A phenylalanine lay at the heart of the binding site on the target, an HPt (histidine-containing phosphotransfer) domain-containing protein from Actinomycetes. Around it stretched a helical surface of leucines and methionines, bordered by charged side chains.

Target sequence: MTTAPVIDTDALGRLGEQLGDPEVLCGFIRRYEKMLDQRVERLHHALNTQDHEDWMDAVLSLKTSSAMAGAAALSQLAAELQDHLAKRPPDPVRWPVTDCLDSVMAKLRHLAKETARQLQLFLDRLSGGSQPA

Starting minibinder, 66 residues: MNALEFVRDAFKELKELKKKGKYEEAKKRLEELKKEFYKSSYKDELPGSDEILLDVLEEFVNSRKN

Predicted structure:
Amino acid sequence: MTTAPVIDTDALGRLGEQLGDPEVLCGFIRRYEKMLDQRVERLHHALNTQDHEDWMDAVLSLKTSSAMAGAAALSQLAAELQDHLAKRPPDPVRWPVTDCLDSVMAKLRHLAKETARQLQLFLDRLSGGSQPA
Amino acid sequence: MNALEFVRDAFKELKELKKKGKYEEAKKRLEELKKEFYKSSYKDELPGSDEILLDVLEEFVNSRKN
Repeated sequence: MTTAPVIDTDALGRLGEQLGDPEVLCGFIRRYEKMLDQRVERLHHALNTQDHEDWMDAVLSLKTSSAMAGAAALSQLAAELQDHLAKRPPDPVRWPVTDCLDSVMAKLRHLAKETARQLQLFLDRLSGGSQPA
Repeated sequence: MNALEFVRDAFKELKELKKKGKYEEAKKRLEELKKEFYKSSYKDELPGSDEILLDVLEEFVNSRKN
């Protein structure tokens, strides 16, 4: 199902309640945002070098941390990639995944940038307080 | 107790130490809390987020803000 929003603000609200302090929530979002590009590129590197163990770790980390950060669209795309990668044989024979993968990586990078932009807007609203209009 | 509740409680403790100006104690306590976190199954609850959450605590402890 591809109807996930870029940012699920209800999920972020629930995370904030569980963490008990908006400072911790903001810290998590800022750190997630800062690590996001590196996590996407780690996944790309693992795929380019056919490091099967690392790409499974990388895609899981991306999927689950994105879900927690409210990055629902990115988490869904990562979950779709995870499922595809789980079916990839360990044999070095070239798998069609490589061709689909360039497209998926382009989507991941685009979503990561949009996610970071929308998370920054969310952070700005938290530090700016209630909006008057 | 789950991993997010552990982090919530850890942050409260570290914040109190920083408010008292006990920055070195906060750093030492953070290392103890990280050991507790990894001794428990918390990292398995939050794959990929465990690093982020612990980095948030470390960043807070090393900051002079607050």

The binder laid helix 4 across that phenylalanine, F28, and helix 1 against the target's L19. All structures were computer models, and the effects on binding were predicted from them rather than measured. Each trial altered the parent sequence, the best design so far, and its replacements were kept only if they improved on it.

## Trial 1: Positions 46, 49 and 53

The first replacements were L46W, S49W and L53I. In the binder, loop residue L46 touched target M68, while on helix 4, S49 met target F28 and M68, and L53 met F28. What the set did, in the prediction, was reduce binding sharply. The old contacts survived, and W49 also reached target A69 and hydrogen-bonded to the backbone of S65. The contacts did not explain the loss, although bulky tryptophans may have crowded the interface.

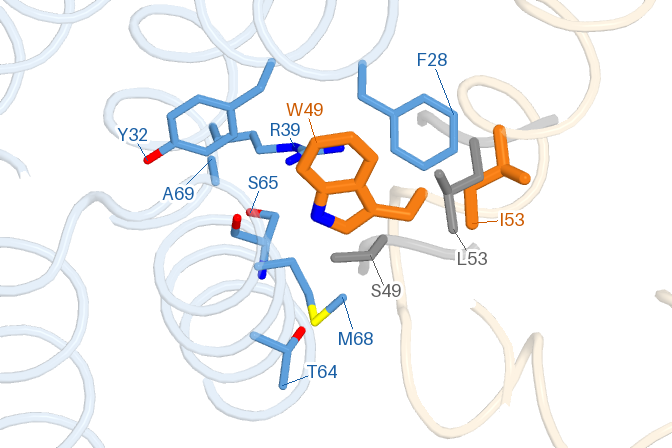
S49W and L53I near target F28, S65 and M68, with old side chains gray, new ones orange and target residues blue. Each close-up shows one of several predicted models, with close polar atoms joined by dashes; the text goes by what most predictions agree on, which may be fewer bonds.

## Trial 2: Positions 48 and 60

G48L replaced a loop glycine whose backbone hydrogen-bonded to target R39, and F60Y altered a helix 4 ring resting on target E23. Once both were made, the predicted interaction was badly undermined. L48 touched target S61, but the R39 bond vanished and Y60 found no lasting partner. Glycine may have allowed a loop shape that leucine could not easily adopt.

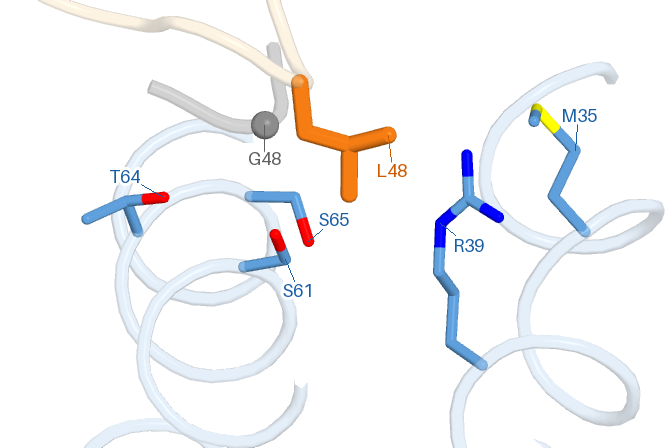
G48L beside target R39, S61 and T64.

## Trial 3: Positions 15, 48 and 56

K15H, G48Y and V56Y changed, respectively, a salt bridge partner of target D21, the glycine bonded to target R39, and a valine lying against target V24, G27 and F28. With these, the binder was expected to bind far less avidly. No reliable complex emerged, so the new contacts were unknown. A lost charge pair or oversized rings could have been responsible.

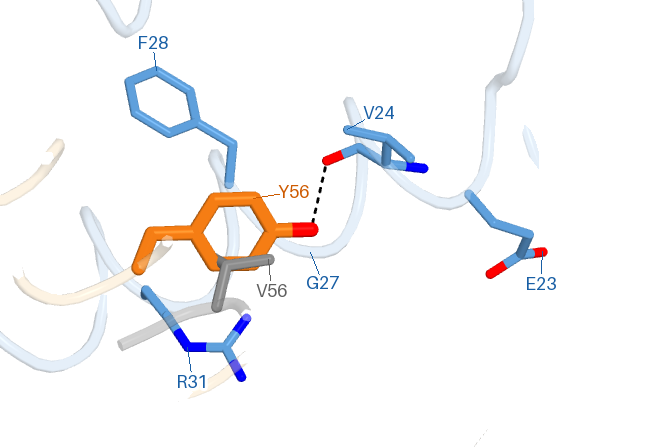
V56Y near target V24, G27 and F28.

## Trial 4: Positions 11, 51 and 52

F11I, E51N and I52L came together. F11 had touched target D21 and V24, E51 had paired with target R39, and I52 had nestled among target F28, R31, Y32 and M35. According to the prediction, the binder became much worse at holding the target. I11 kept only V24, N51 disengaged, and L52 exchanged M35 for target S65. Binder D50 took over the R39 salt bridge, but the rearrangement apparently could not make up for the lost contacts.

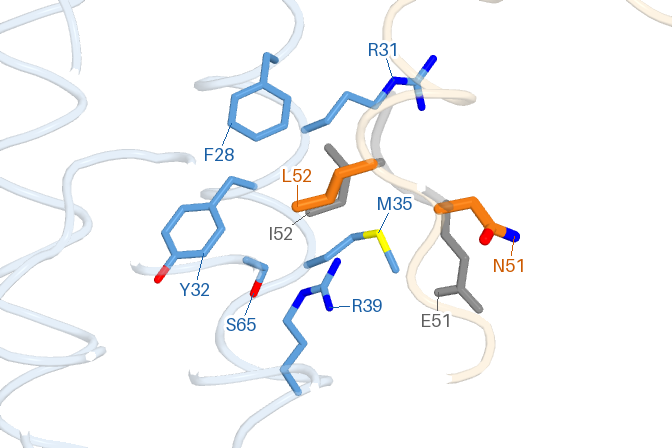
I52L and E51N among target F28, M35 and R39.

## Trial 5: Positions 8 and 60

R8N shortened a helix 1 arginine lying on target L19, and F60Y again altered the ring beside target E23. The pair weakened predicted binding. N8 hydrogen-bonded to the backbone of target Q18 but left L19, and Y60 lost E23. The new bond was probably poor compensation for the packing, since arginine's long carbon stem can cover a leucine as asparagine cannot.

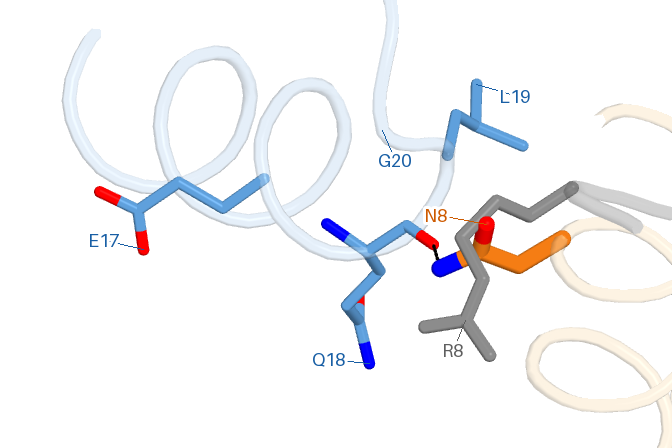
R8N beside target Q18 and L19.

## Trial 6: Positions 53 and 59

L53Q and E59Q both fell on helix 4, where L53 touched target F28 and E59 had no consistent partner. Their computed effect was to reduce binding greatly. The binder could not be placed with confidence, but a polar amide plausibly suited the nonpolar patch around F28 less well than leucine.

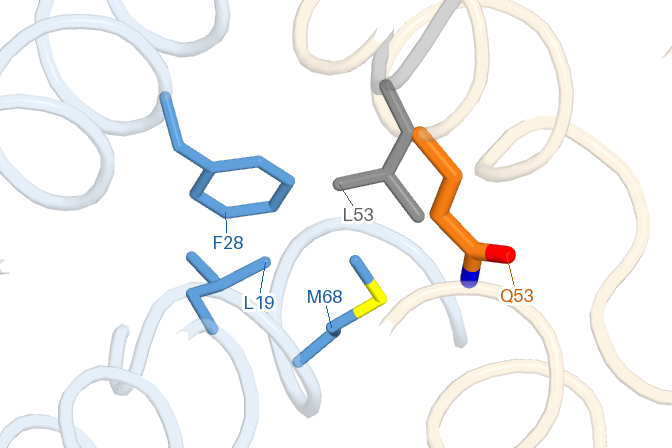
L53Q facing target L19, F28 and M68.

## Trial 7: Positions 48 and 52

G48L was paired with I52M, changing the glycine at target R39 and the isoleucine spanning target F28, R31, Y32 and M35. Once they were made, the modelled interaction was weakened. L48 met target L60 and S61 but lost the R39 bond, and M52 no longer reached M35. Binder P47 also stopped packing against L60 and T64, suggesting that leucine had shifted the loop.

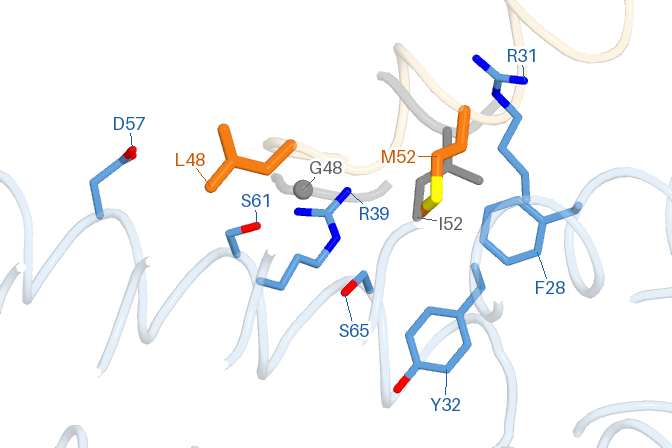
I52M and G48L near target F28, R39 and S61.

## Trial 8: Positions 4 and 66

L4W enlarged a helix 1 residue touching target L15, Q18 and M68, while N66R changed the binder's unengaged last residue. With both, the binder was predicted to bind much less avidly. W4 added target L19 and R66 grazed target E23, yet binder V56 lost target F28. The larger ring may have nudged the binder out of position.

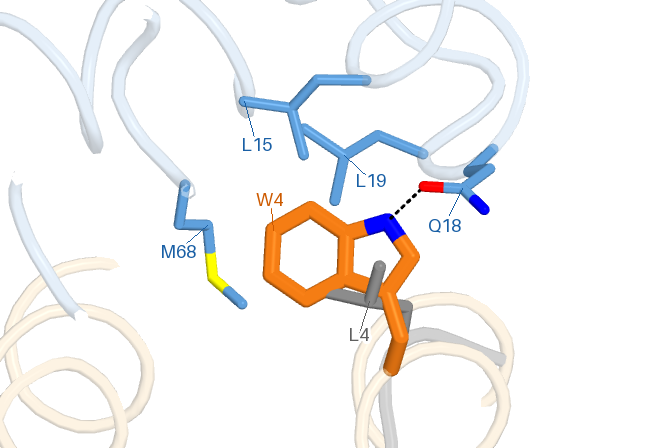
L4W among target L15, Q18, L19 and M68.

## Trial 9: Positions 11 and 61

F11Y added a hydroxyl to the ring against target D21 and V24, and V61A trimmed a helix 4 residue with no regular target contact. According to the prediction, the binder became better at holding the target, and this design became the parent sequence. Y11 retained the packing and hydrogen-bonded to target E23. Adding a polar contact while preserving the ring was a likely benefit, though V61A could also have contributed.

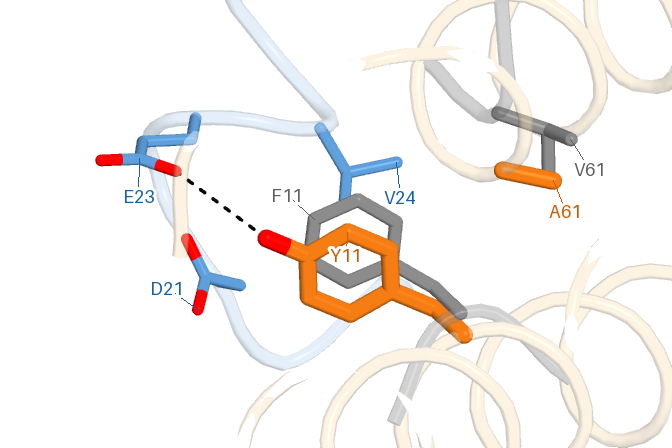
F11Y and V61A, with target D21, E23 and V24.

## Trial 10: Positions 46, 51 and 56

L46I, E51A and V56A altered residues that contacted target M68, R39 and G27, respectively. Together they severely weakened predicted binding. I46 and A56 kept their partners, but A51 only brushed R39, and binder P47 and S49 lost some packing. Removal of the salt bridge was a reasonable suspect, although it was not tested alone.

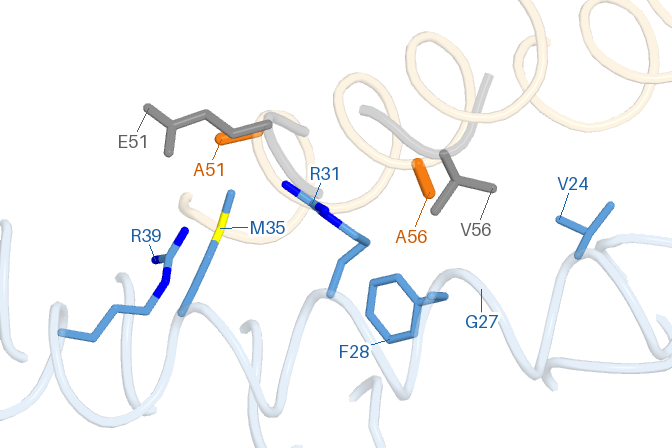
V56A and E51A near target G27 and R39.

## Trial 11: Positions 8 and 55

R8E and D55K reversed two charges. R8 had rested on target L19, and D55 on helix 4 had formed a salt bridge with target R31. What the reversals did was cut predicted binding steeply. E8 merely skimmed target Q18 and L19, while K55 stayed against R31 without the bridge. Like-charge repulsion and poorer coverage of L19 probably both mattered.

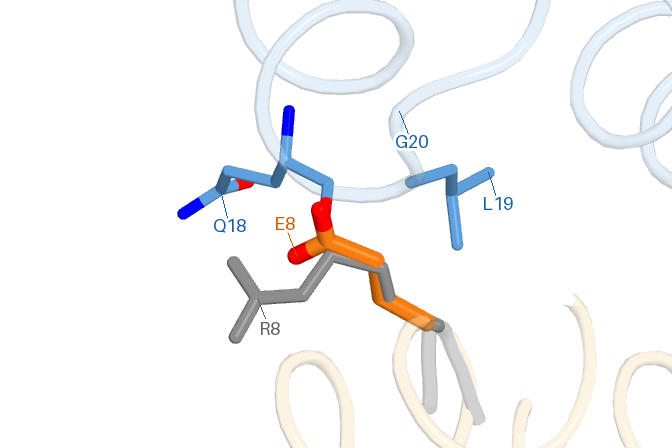
R8E beside target Q18, L19 and G20.

## Trial 12: Positions 4, 8 and 46

L4V, R8L and L46F changed the residues covering the target's L15, Q18, L19 and M68. Once they were made, the computed interaction was greatly undermined. The model gave no dependable arrangement to inspect. All three new side chains were nonpolar, which suggested that this patch required suitable shapes as well as hydrophobicity.

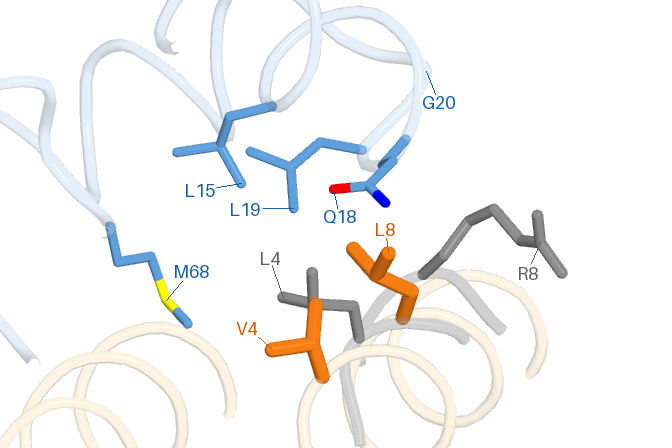
L4V and R8L near target L15, L19 and M68.

## Trial 13: Positions 44 and 49

D44Y changed a helix 3 residue without a stable target contact, and S49G removed the side chain touching target F28 and M68. With these, the binder was expected to bind more avidly, and both entered the parent sequence. Y44 remained unengaged, while G49 lightly touched target F28, R39, S65 and M68. Binder L53 gained M68 as L4 lost it, and P47 lost its hydrogen bond to target T64. Glycine may have let helix 4 settle more comfortably, but an indirect effect of Y44 remained possible.

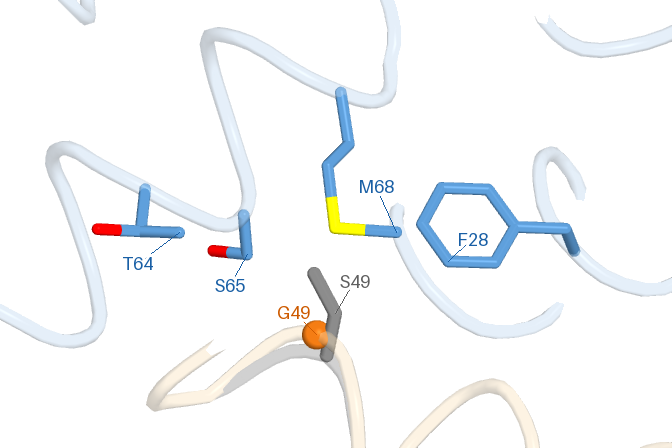
S49G opposite target F28, S65 and M68.

## Trial 14: Positions 49 and 51

G49A added a methyl group to the lightly contacting glycine, and E51D shortened the acid that touched target M35 and paired with R39. According to the prediction, the binder was about as good as before at holding the target, so the parent sequence stood. A49 rested against target F28 and S65, and D51 kept the salt bridge but lost M35. Either both changes were tolerated or their effects offset each other.

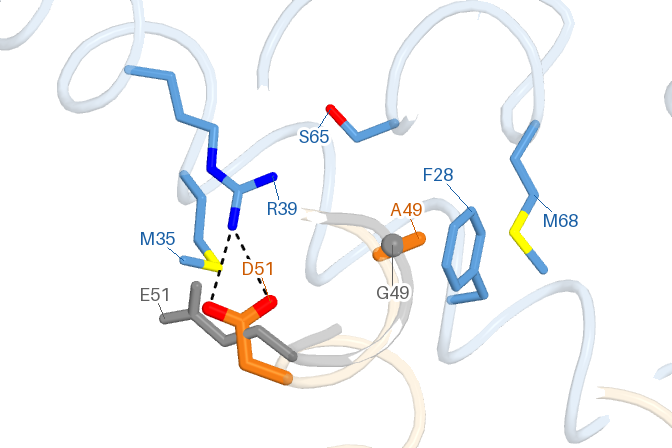
G49A and E51D near target F28, R39 and S65.

## Trial 15: Positions 51 and 52

E51D returned alongside I52T, altering the partner of target R39 and the isoleucine among target F28, R31, Y32 and M35. This pair weakened predicted binding drastically. T52 hydrogen-bonded to R39 but gave up Y32 and M35, and D51 lost its salt bridge. Because E51D had been tolerated in the previous combination, the small, polar threonine seemed the likelier cause.

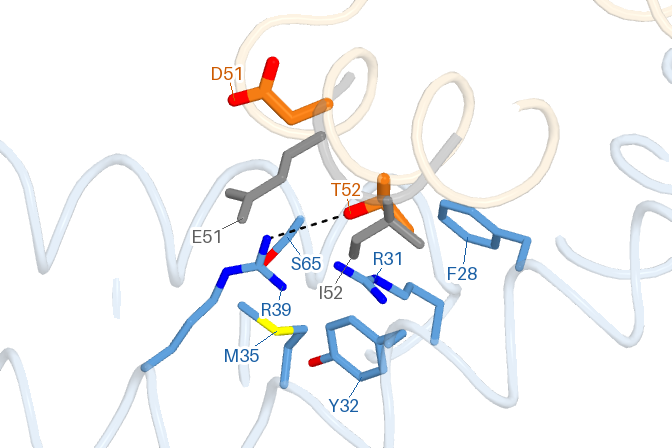
I52T and E51D among target Y32, M35 and R39.

## Trial 16: Positions 7, 46 and 50

V7I, L46I and D50G changed a helix 1 valine on target L19, the loop leucine on target M68, and an unengaged aspartate early in helix 4. What they did was boost predicted binding, and all three joined the parent sequence. Both new isoleucines kept the old partners, G50 made no lasting contact, and binder I52 additionally reached target R39. A subtly better fit was plausible, but no single replacement could be credited.

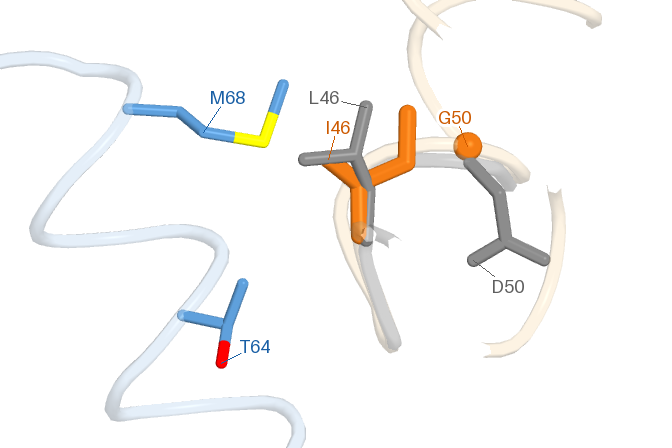
L46I and D50G, with target T64 and M68.

## Trial 17: Positions 8 and 48

R8I and G48N replaced the arginine on target L19 and the glycine bonded to target R39. Once they were made, the predicted interaction was much weaker. No trustworthy placement was found, so the cause stayed uncertain, although every earlier set that altered either position had also fared worse.

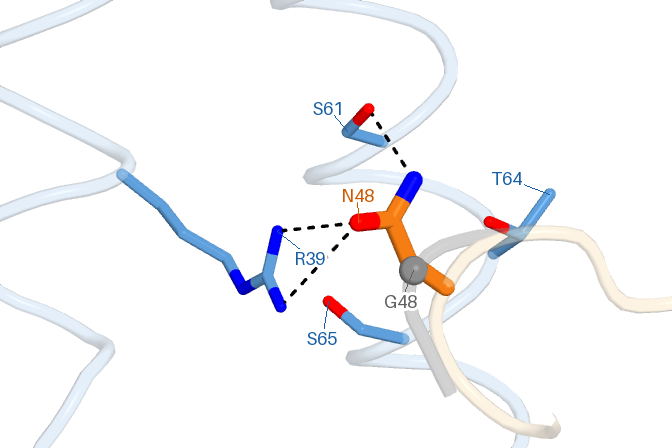
G48N near target R39, S61 and T64.

## What the target wanted

The best design came from trial 16 and carried V7I, F11Y, D44Y, L46I, S49G, D50G and V61A. Its interface was confidently modelled, and its predicted binding was far better than the starting design's.

Final sequence: MNALEFIRDAYKELKELKKKGKYEEAKKRLEELKKEFYKSSYKYEIPGGGEILLDVLEEFANSRKN

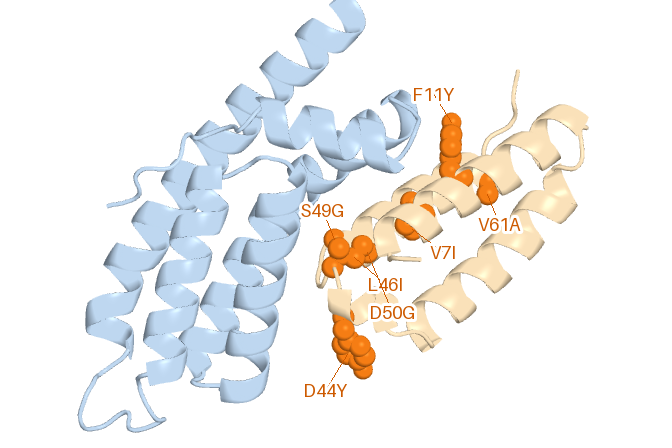
The final complex, with the target pale blue, the binder pale orange and side chains that differ from the start as orange spheres.

The predictions favored medium-sized aliphatic side chains over the target's nonpolar surface: binder I52 and L53 on F28, V56 on V24 and G27, L4 on L15, I7 on L19, and I46 on M68. They also favored the long stem of binder R8 over target L19 and an aromatic ring at binder position 11, although the Y11 hydrogen bond was absent from the final model. At the rim, binder K15 paired with target D21, E51 with target R39, and D55 and E59 with target R31.

Where the binder's loop entered helix 4, the preferred arrangement was P47 against target L60 and T64, glycine at 48, and glycine or alanine at 49. Because replacements always came in groups, these preferences were inferences. Taken together, the predictions argued against large rings at binder positions 4, 46, 49 and 56, polar residues at 52 and 53, and removal or reversal of the charges at 51 and 55.